# Fitting a minibinder to the loops of a cupredoxin domain

The surface this binder covers is a patch of loops, with exposed phenylalanines and prolines among charged and polar side chains. It belongs to a cupredoxin domain-containing protein from unclassified Roseateles. The binder is a helical protein of 93 residues.

Target sequence: MTMMMKRRTVLPLVAGLLAAGLTRAQPAPRVIEITAQRFRFTPRVIPLKAGEHVLLKITALDFPHGFFVPDFDKRVDLVPGRAVEFALTAPGPGKLHFLCDNFCGEGHEGMDGYFEVAKA

Starting binder: GMLEEIRRLFEAASPKAQELIREYVEYFVEEGKRHPEFAADAEELERILAAHPEGATEEFLEAVLARFAAGGENSPFLQKMERDMLAILEADQ

Predicted structure:
Amino acid sequence: MTMMMKRRTVLPLVAGLLAAGLTRAQPAPRVIEITAQRFRFTPRVIPLKAGEHVLLKITALDFPHGFFVPDFDKRVDLVPGRAVEFALTAPGPGKLHFLCDNFCGEGHEGMDGYFEVAKA
Amino acid sequence: GMLEEIRRLFEAASPKAQELIREYVEYFVEEGKRHPEFAADAEELERILAAHPEGATEEFLEAVLARFAAGGENSPFLQKMERDMLAILEADQ
Repeated sequence: MTMMMKRRTVLPLVAGLLAAGLTRAQPAPRVIEITAQRFRFTPRVIPLKAGEHVLLKITALDFPHGFFVPDFDKRVDLVPGRAVEFALTAPGPGKLHFLCDNFCGEGHEGMDGYFEVAKA
Repeated sequence: GMLEEIRRLFEAASPKAQELIREYVEYFVEEGKRHPEFAADAEELERILAAHPEGATEEFLEAVLARFAAGGENSPFLQKMERDMLAILEADQ
């Protein structure tokens, strides 16, 4: 009784396929600057179009704050002295809220804003 | 260490940055009181604020740093405050 075994070697084809899948060109995102300081984000209301790719550059003016977008379950810590980057793609039309969170998604009163998303 | 760097930077800091340190402590005490797991640390810092009504003095800073030294390694609340105070002072440079 003879078993025929085909040996398979790990080939560079897997690496090539992954590389091809990762090299797709994308348009540069719209850059939006936001500042955070005690009790406000500036601007507080930011117009977007549905499907728009944006890169937020967010700076704390006083001391560290949180920046949290609940609908995406995504947050970053903000620091004074340099911009922190936050990438997003605008969802469908409506308001996409953001807020300051100092402890893992727990917002504090009165420090929030939103993206006003219009139809594409 | 980090506490010694905070002390050094505070001493050299602008009056505005020194005031921000005190304002930050006031702000973060109120946040900490809202969380039962941090309330004891926040209340201790509140007592330090009350004991130093003159403002953002070196005596005030030393009292805060002494609290960090006594309990900071086991308190995520105090550890965050320590990092934030350093960030405020570093931005003043």

All structures and binding changes here are a computational model's predictions, not observations. Each mutant is compared with its parent, the best design up to that point, and only an improvement replaces the parent.

## Helix 2 and the surrounding helices

Is F28W, in the binder's helix 2, expected to raise or lower affinity? It is expected to raise it, and becomes the parent. Tryptophan rests on the target's N102 and F103, as phenylalanine did, and its broader ring may cover them more fully. Nearby, binder E31 now touches N102, and binder R34 hydrogen-bonds to the backbone of target G107.

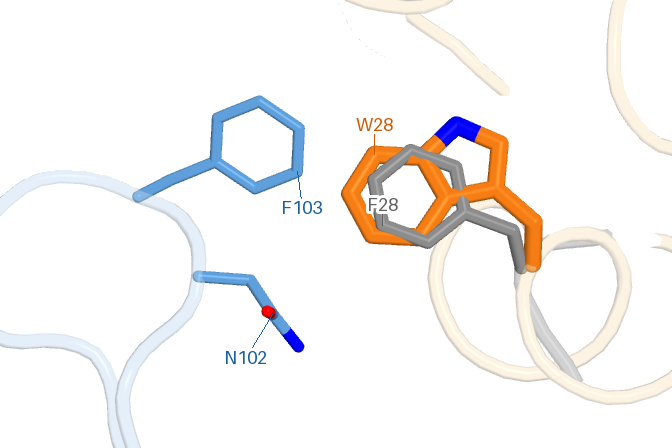
F28W beside target N102 and F103, with the old side chain gray, the new one orange and the target's residues blue. Here and below, any dashes link polar atoms that lie close in one sampled model; the description keeps to bonds found in a majority of the models.

Is I88T, in helix 5, a better binder than the parent? No, it is predicted to be far poorer. Isoleucine lies against target F63 and P64, whereas threonine touches P80 instead, and binder Y27 loses its hold on target H108. A smaller, polar side chain probably suits this hydrophobic patch badly.

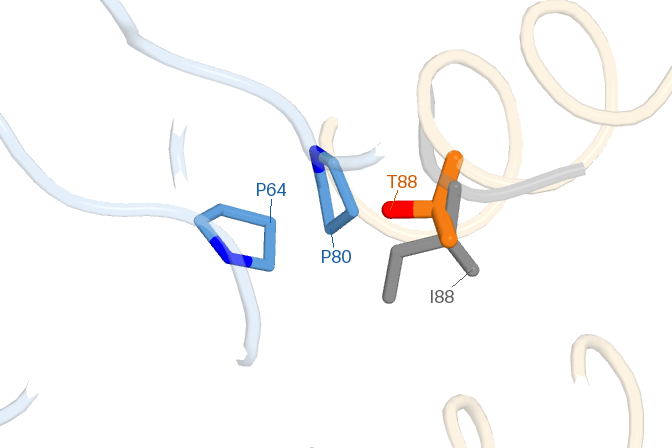
I88T with target P64 and P80, the old binder laid onto the new pose.

What would you anticipate from V64I, in helix 4? Essentially no change in predicted binding. Neither side chain makes steady contact with the target, so the extra carbon has little to act on.

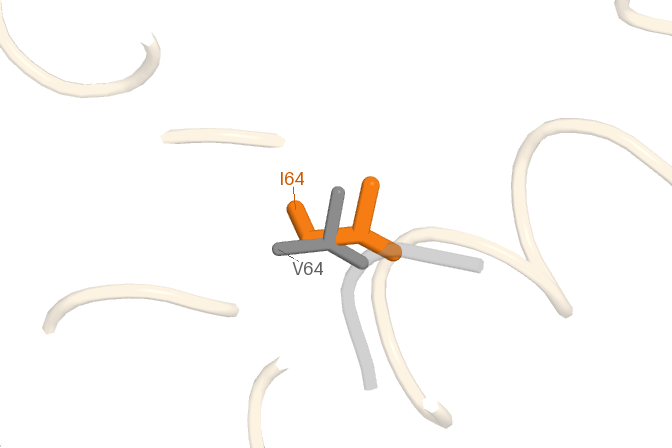
V64I, with no target residue close enough to draw.

Should F38L, in helix 3, strengthen or weaken binding? It is expected to weaken it. Leucine still touches target F103, but binder E31 and R34 lose their links to target N102 and G107, and new contacts elsewhere do not appear to compensate. An aromatic ring may support this region better.

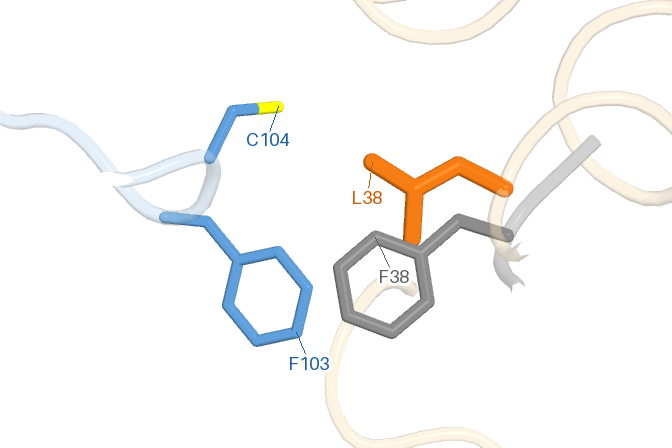
F38L near target F103 and C104.

## Helix 2 and the loop beyond it

Does E23I make a better binder? No, the prediction is far poorer, though the mutant has no reliable pose to interpret. The parent's glutamate only grazes target R38 and F63, so its contacts do not explain the drop.

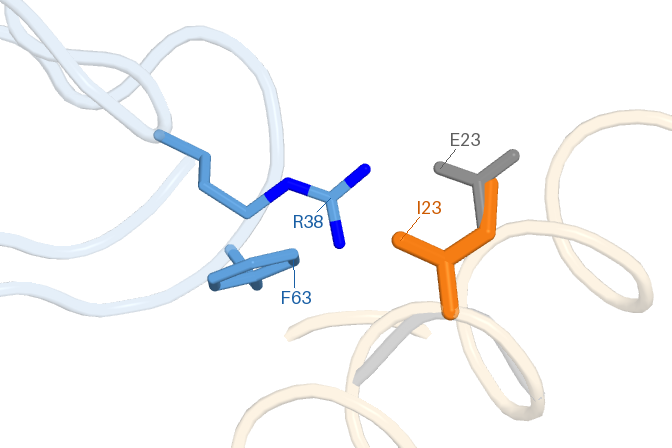
E23I with target R38 and F63, the mutant laid onto the parent's pose.

If you tried R34N, what would you expect? A decline in predicted binding. Arginine reaches the backbone of target G107 and leans on H108, while asparagine, probably too short, makes no lasting contact. Binder W28 and E31 also lose touch with target N102.

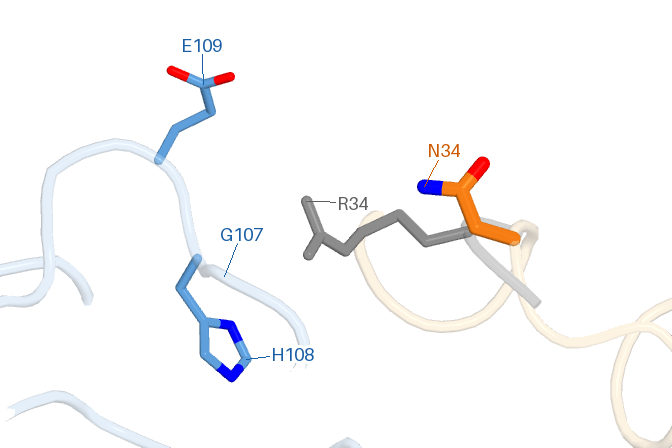
R34N near target G107, H108 and E109.

Is W28M expected to enhance or reduce affinity? To reduce it. Methionine keeps the contact with target F103 but gives up N102, suggesting that a broad ring spans this spot better than a slim, flexible chain.

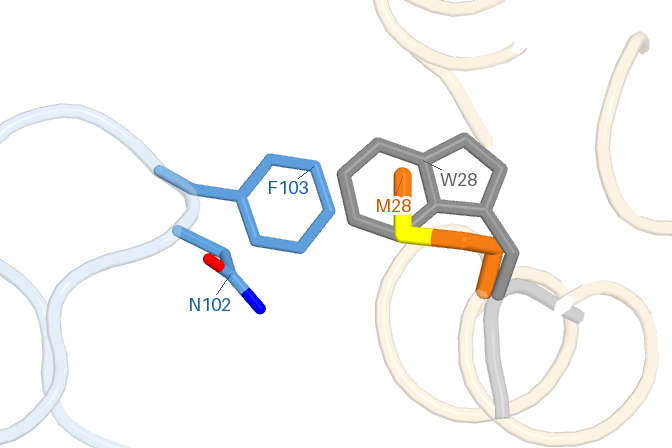
W28M beside target N102 and F103.

Is H35I, in the loop after helix 2, better than the parent? Yes, it is predicted to bind better and is carried forward with W28. Histidine touches target F103 and hydrogen-bonds to E106; isoleucine keeps only F103, a natural partner for its hydrocarbon side chain.

The pose also shifts. Binder L20 moves from target D62 to F63 and P80, and binder Y27 trades hydrogen bonds with target N102 and H108 for one to the backbone of C104. The gain may owe as much to this reseating as to isoleucine's own contact.

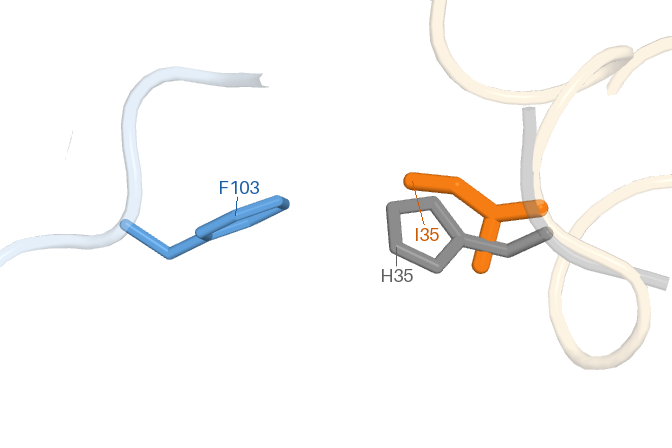
H35I with target F103, the old binder laid onto the new pose.

## Helix 5, with a return to positions 23 and 35

What outcome would you anticipate for A91D, in helix 5? A large decline in predicted binding. Aspartate keeps alanine's contacts with target V79 and R82 and even adds a salt bridge to R82. Placing a charge against hydrophobic V79 may cost more than that bridge returns.

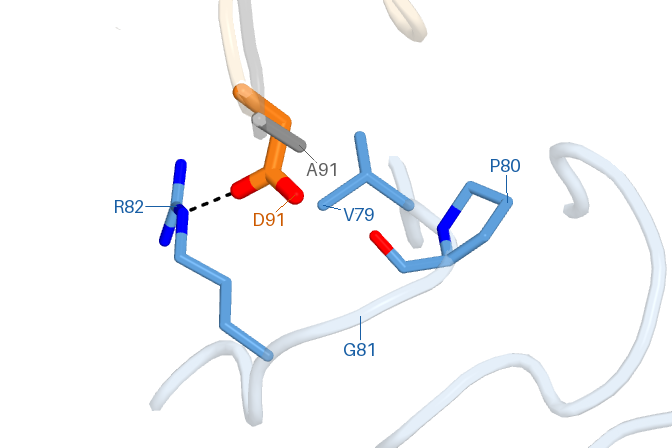
A91D near target V79, P80, G81 and R82.

Is I88F likely to help or hurt affinity? It is predicted to hurt greatly, although no trustworthy pose emerges. In the parent, isoleucine sits against target P64 and P80, and a ring may be too bulky there. Together with the threonine mutant, this suggests that both size and hydrophobicity matter.

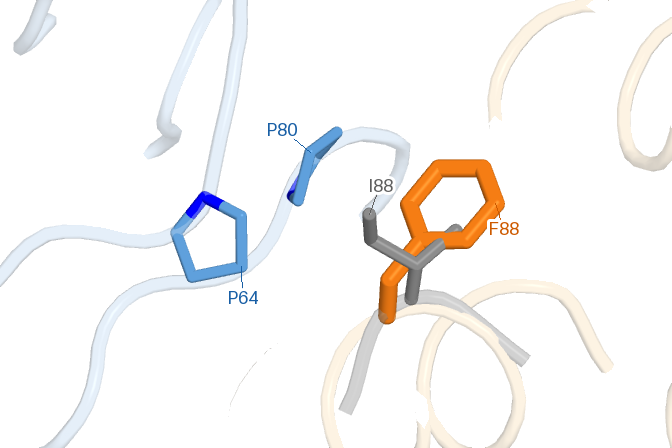
I88F with target P64 and P80, the mutant laid onto the parent's pose.

Does E23K bind better than the parent? No, they are predicted to be on par. Lysine, like glutamate, only brushes target F63. Since reversing the charge is tolerated and isoleucine is not, this position may simply need a polar, helix-friendly side chain.

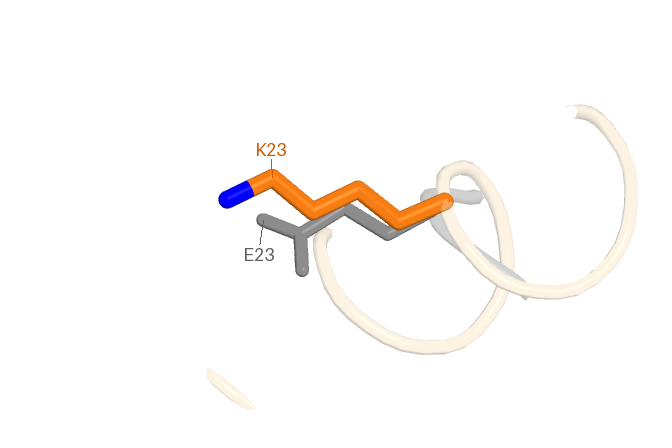
E23K, with no target residue near enough to show.

Suppose you tried I35M: what would follow? A steep decline in predicted binding. Methionine still touches target F103, but the pose shifts again. Binder L20 leaves target F63 and P80, and binder Y27 returns from C104 to N102 and H108. Hydrophobicity alone seems insufficient; isoleucine's compact, branched shape may be what seats the binder.

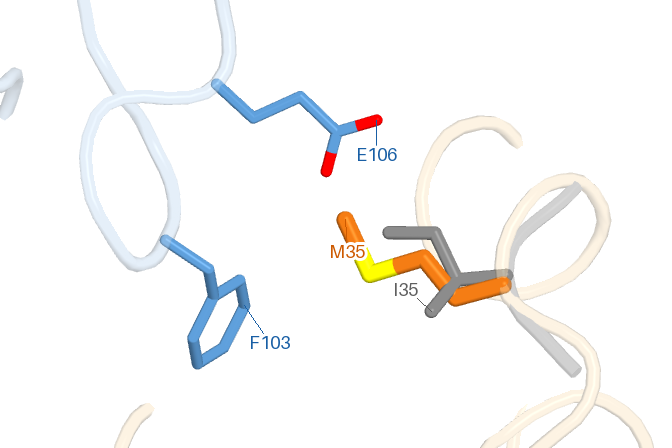
I35M with target F103 and E106, the old binder laid onto the new pose.

## Position 87 and the contacts around the target's F103 loop

Is A87L, in helix 5, expected to raise or lower affinity? To raise it greatly, so L87 joins W28 and I35 in the parent. Alanine scarcely reaches target P64 and V79. Leucine presses against both and extends to D77 on a strand, probably filling space that alanine leaves open.

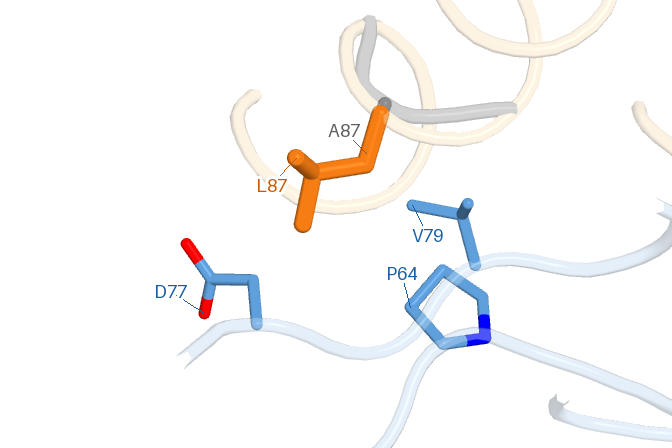
A87L with target P64, D77 and V79.

Is E31N, in helix 2, an improvement on this parent? No, the two are predicted to bind about equally. Glutamate now only skims target G105 and E106, and asparagine has no steady partner, so little seems to be at stake.

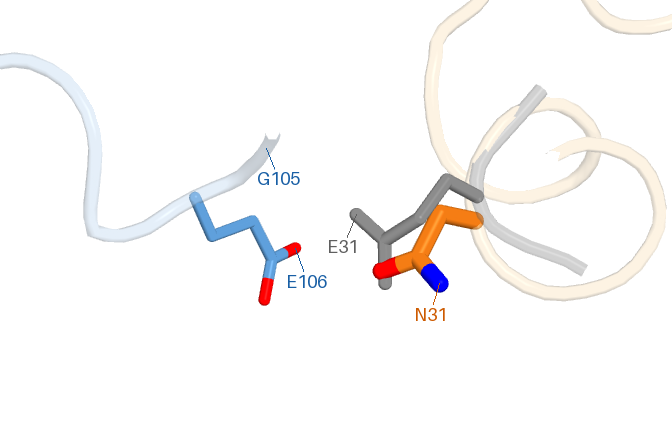
E31N near target G105 and E106.

What would you expect of L87R? A decline in predicted binding. Arginine stays on target P64 and forms a salt bridge with D77, but loses V79. The charge pair apparently cannot replace leucine's hydrophobic fit.

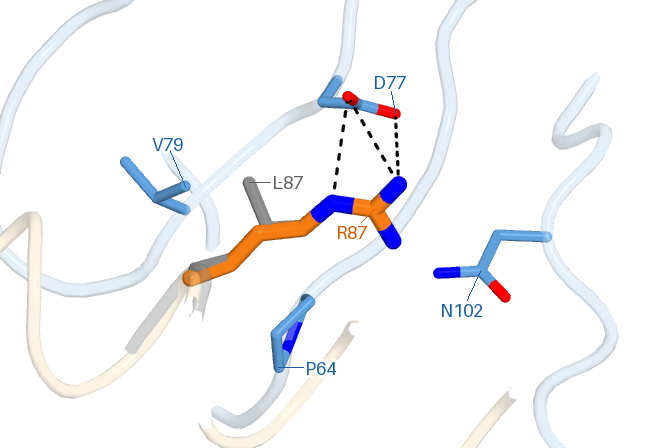
L87R with target P64, D77, V79 and N102.

Should L87I enhance or reduce affinity? It is expected to reduce it. Both isomers touch target P64, D77 and V79, so the contacts alone do not explain the difference. Branching close to the backbone may fit less snugly, or suit the helix less well.

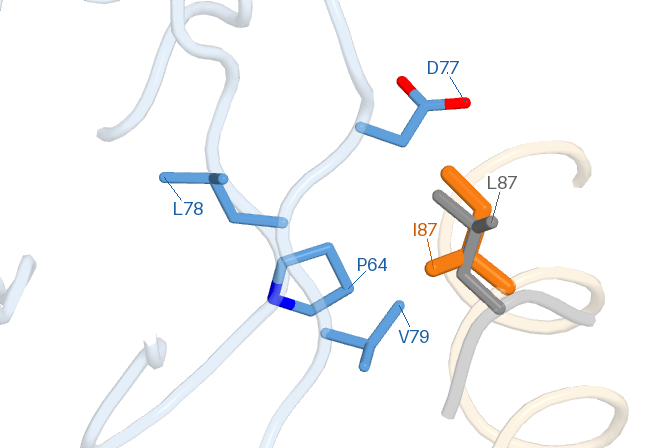
L87I with target P64, D77, L78 and V79.

Does F38Y give a better binder? No, it is predicted to be on par. Tyrosine rests on target F103, which phenylalanine hardly touches in this parent, yet the closer contact brings no evident gain. Either ring seems acceptable.

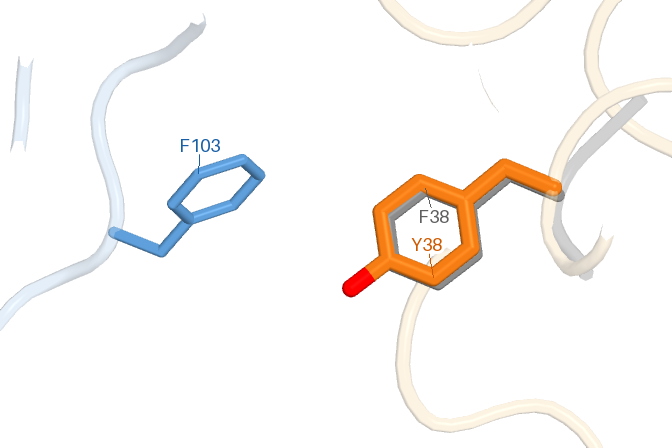
F38Y beside target F103.

## What the target's surface favors

The best design is F28W+H35I+A87L. It has a confidently modelled interface and is predicted to bind far better than the starting binder.

Final binder: GMLEEIRRLFEAASPKAQELIREYVEYWVEEGKRIPEFAADAEELERILAAHPEGATEEFLEAVLARFAAGGENSPFLQKMERDMLLILEADQ

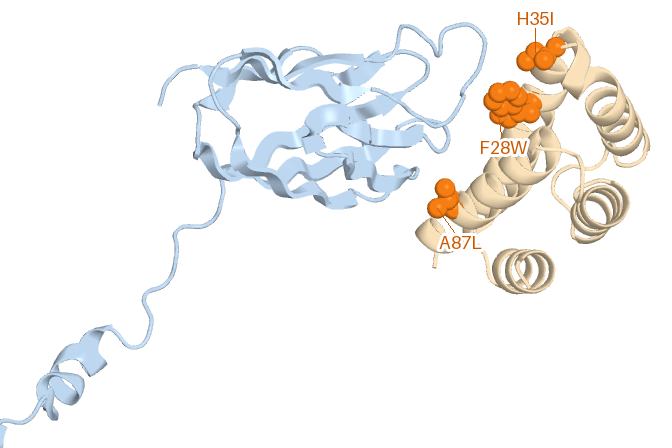
The whole final complex, with the target pale blue, the binder pale orange and the side chains that differ from the start as orange spheres.

The predictions favor closely fitted hydrophobic side chains on two patches. Around target F103, they favor a broad aromatic at binder position 28, isoleucine at 35 and an aromatic ring at 38. Across target P64, V79 and P80, they favor leucine at binder position 87, isoleucine at 88 and small, uncharged alanine at 91.

Binder L20, Y24 and Y27 cover target F63, while binder Y27, K80 and D84 hydrogen-bond to the target's N102–C104 stretch, though no mutant tests these positions directly. Binder R34 is preferred to asparagine in the earlier pose. Position 23 accepts either charge, and the mutations at 31 and 64 matter little.

The predictions argue against methionine at binder positions 28 and 35, leucine at 38, isoleucine at 23 or 87, and threonine or phenylalanine at 88. They also argue against putting charges at 87 or 91, where even a new salt bridge comes with weaker predicted binding.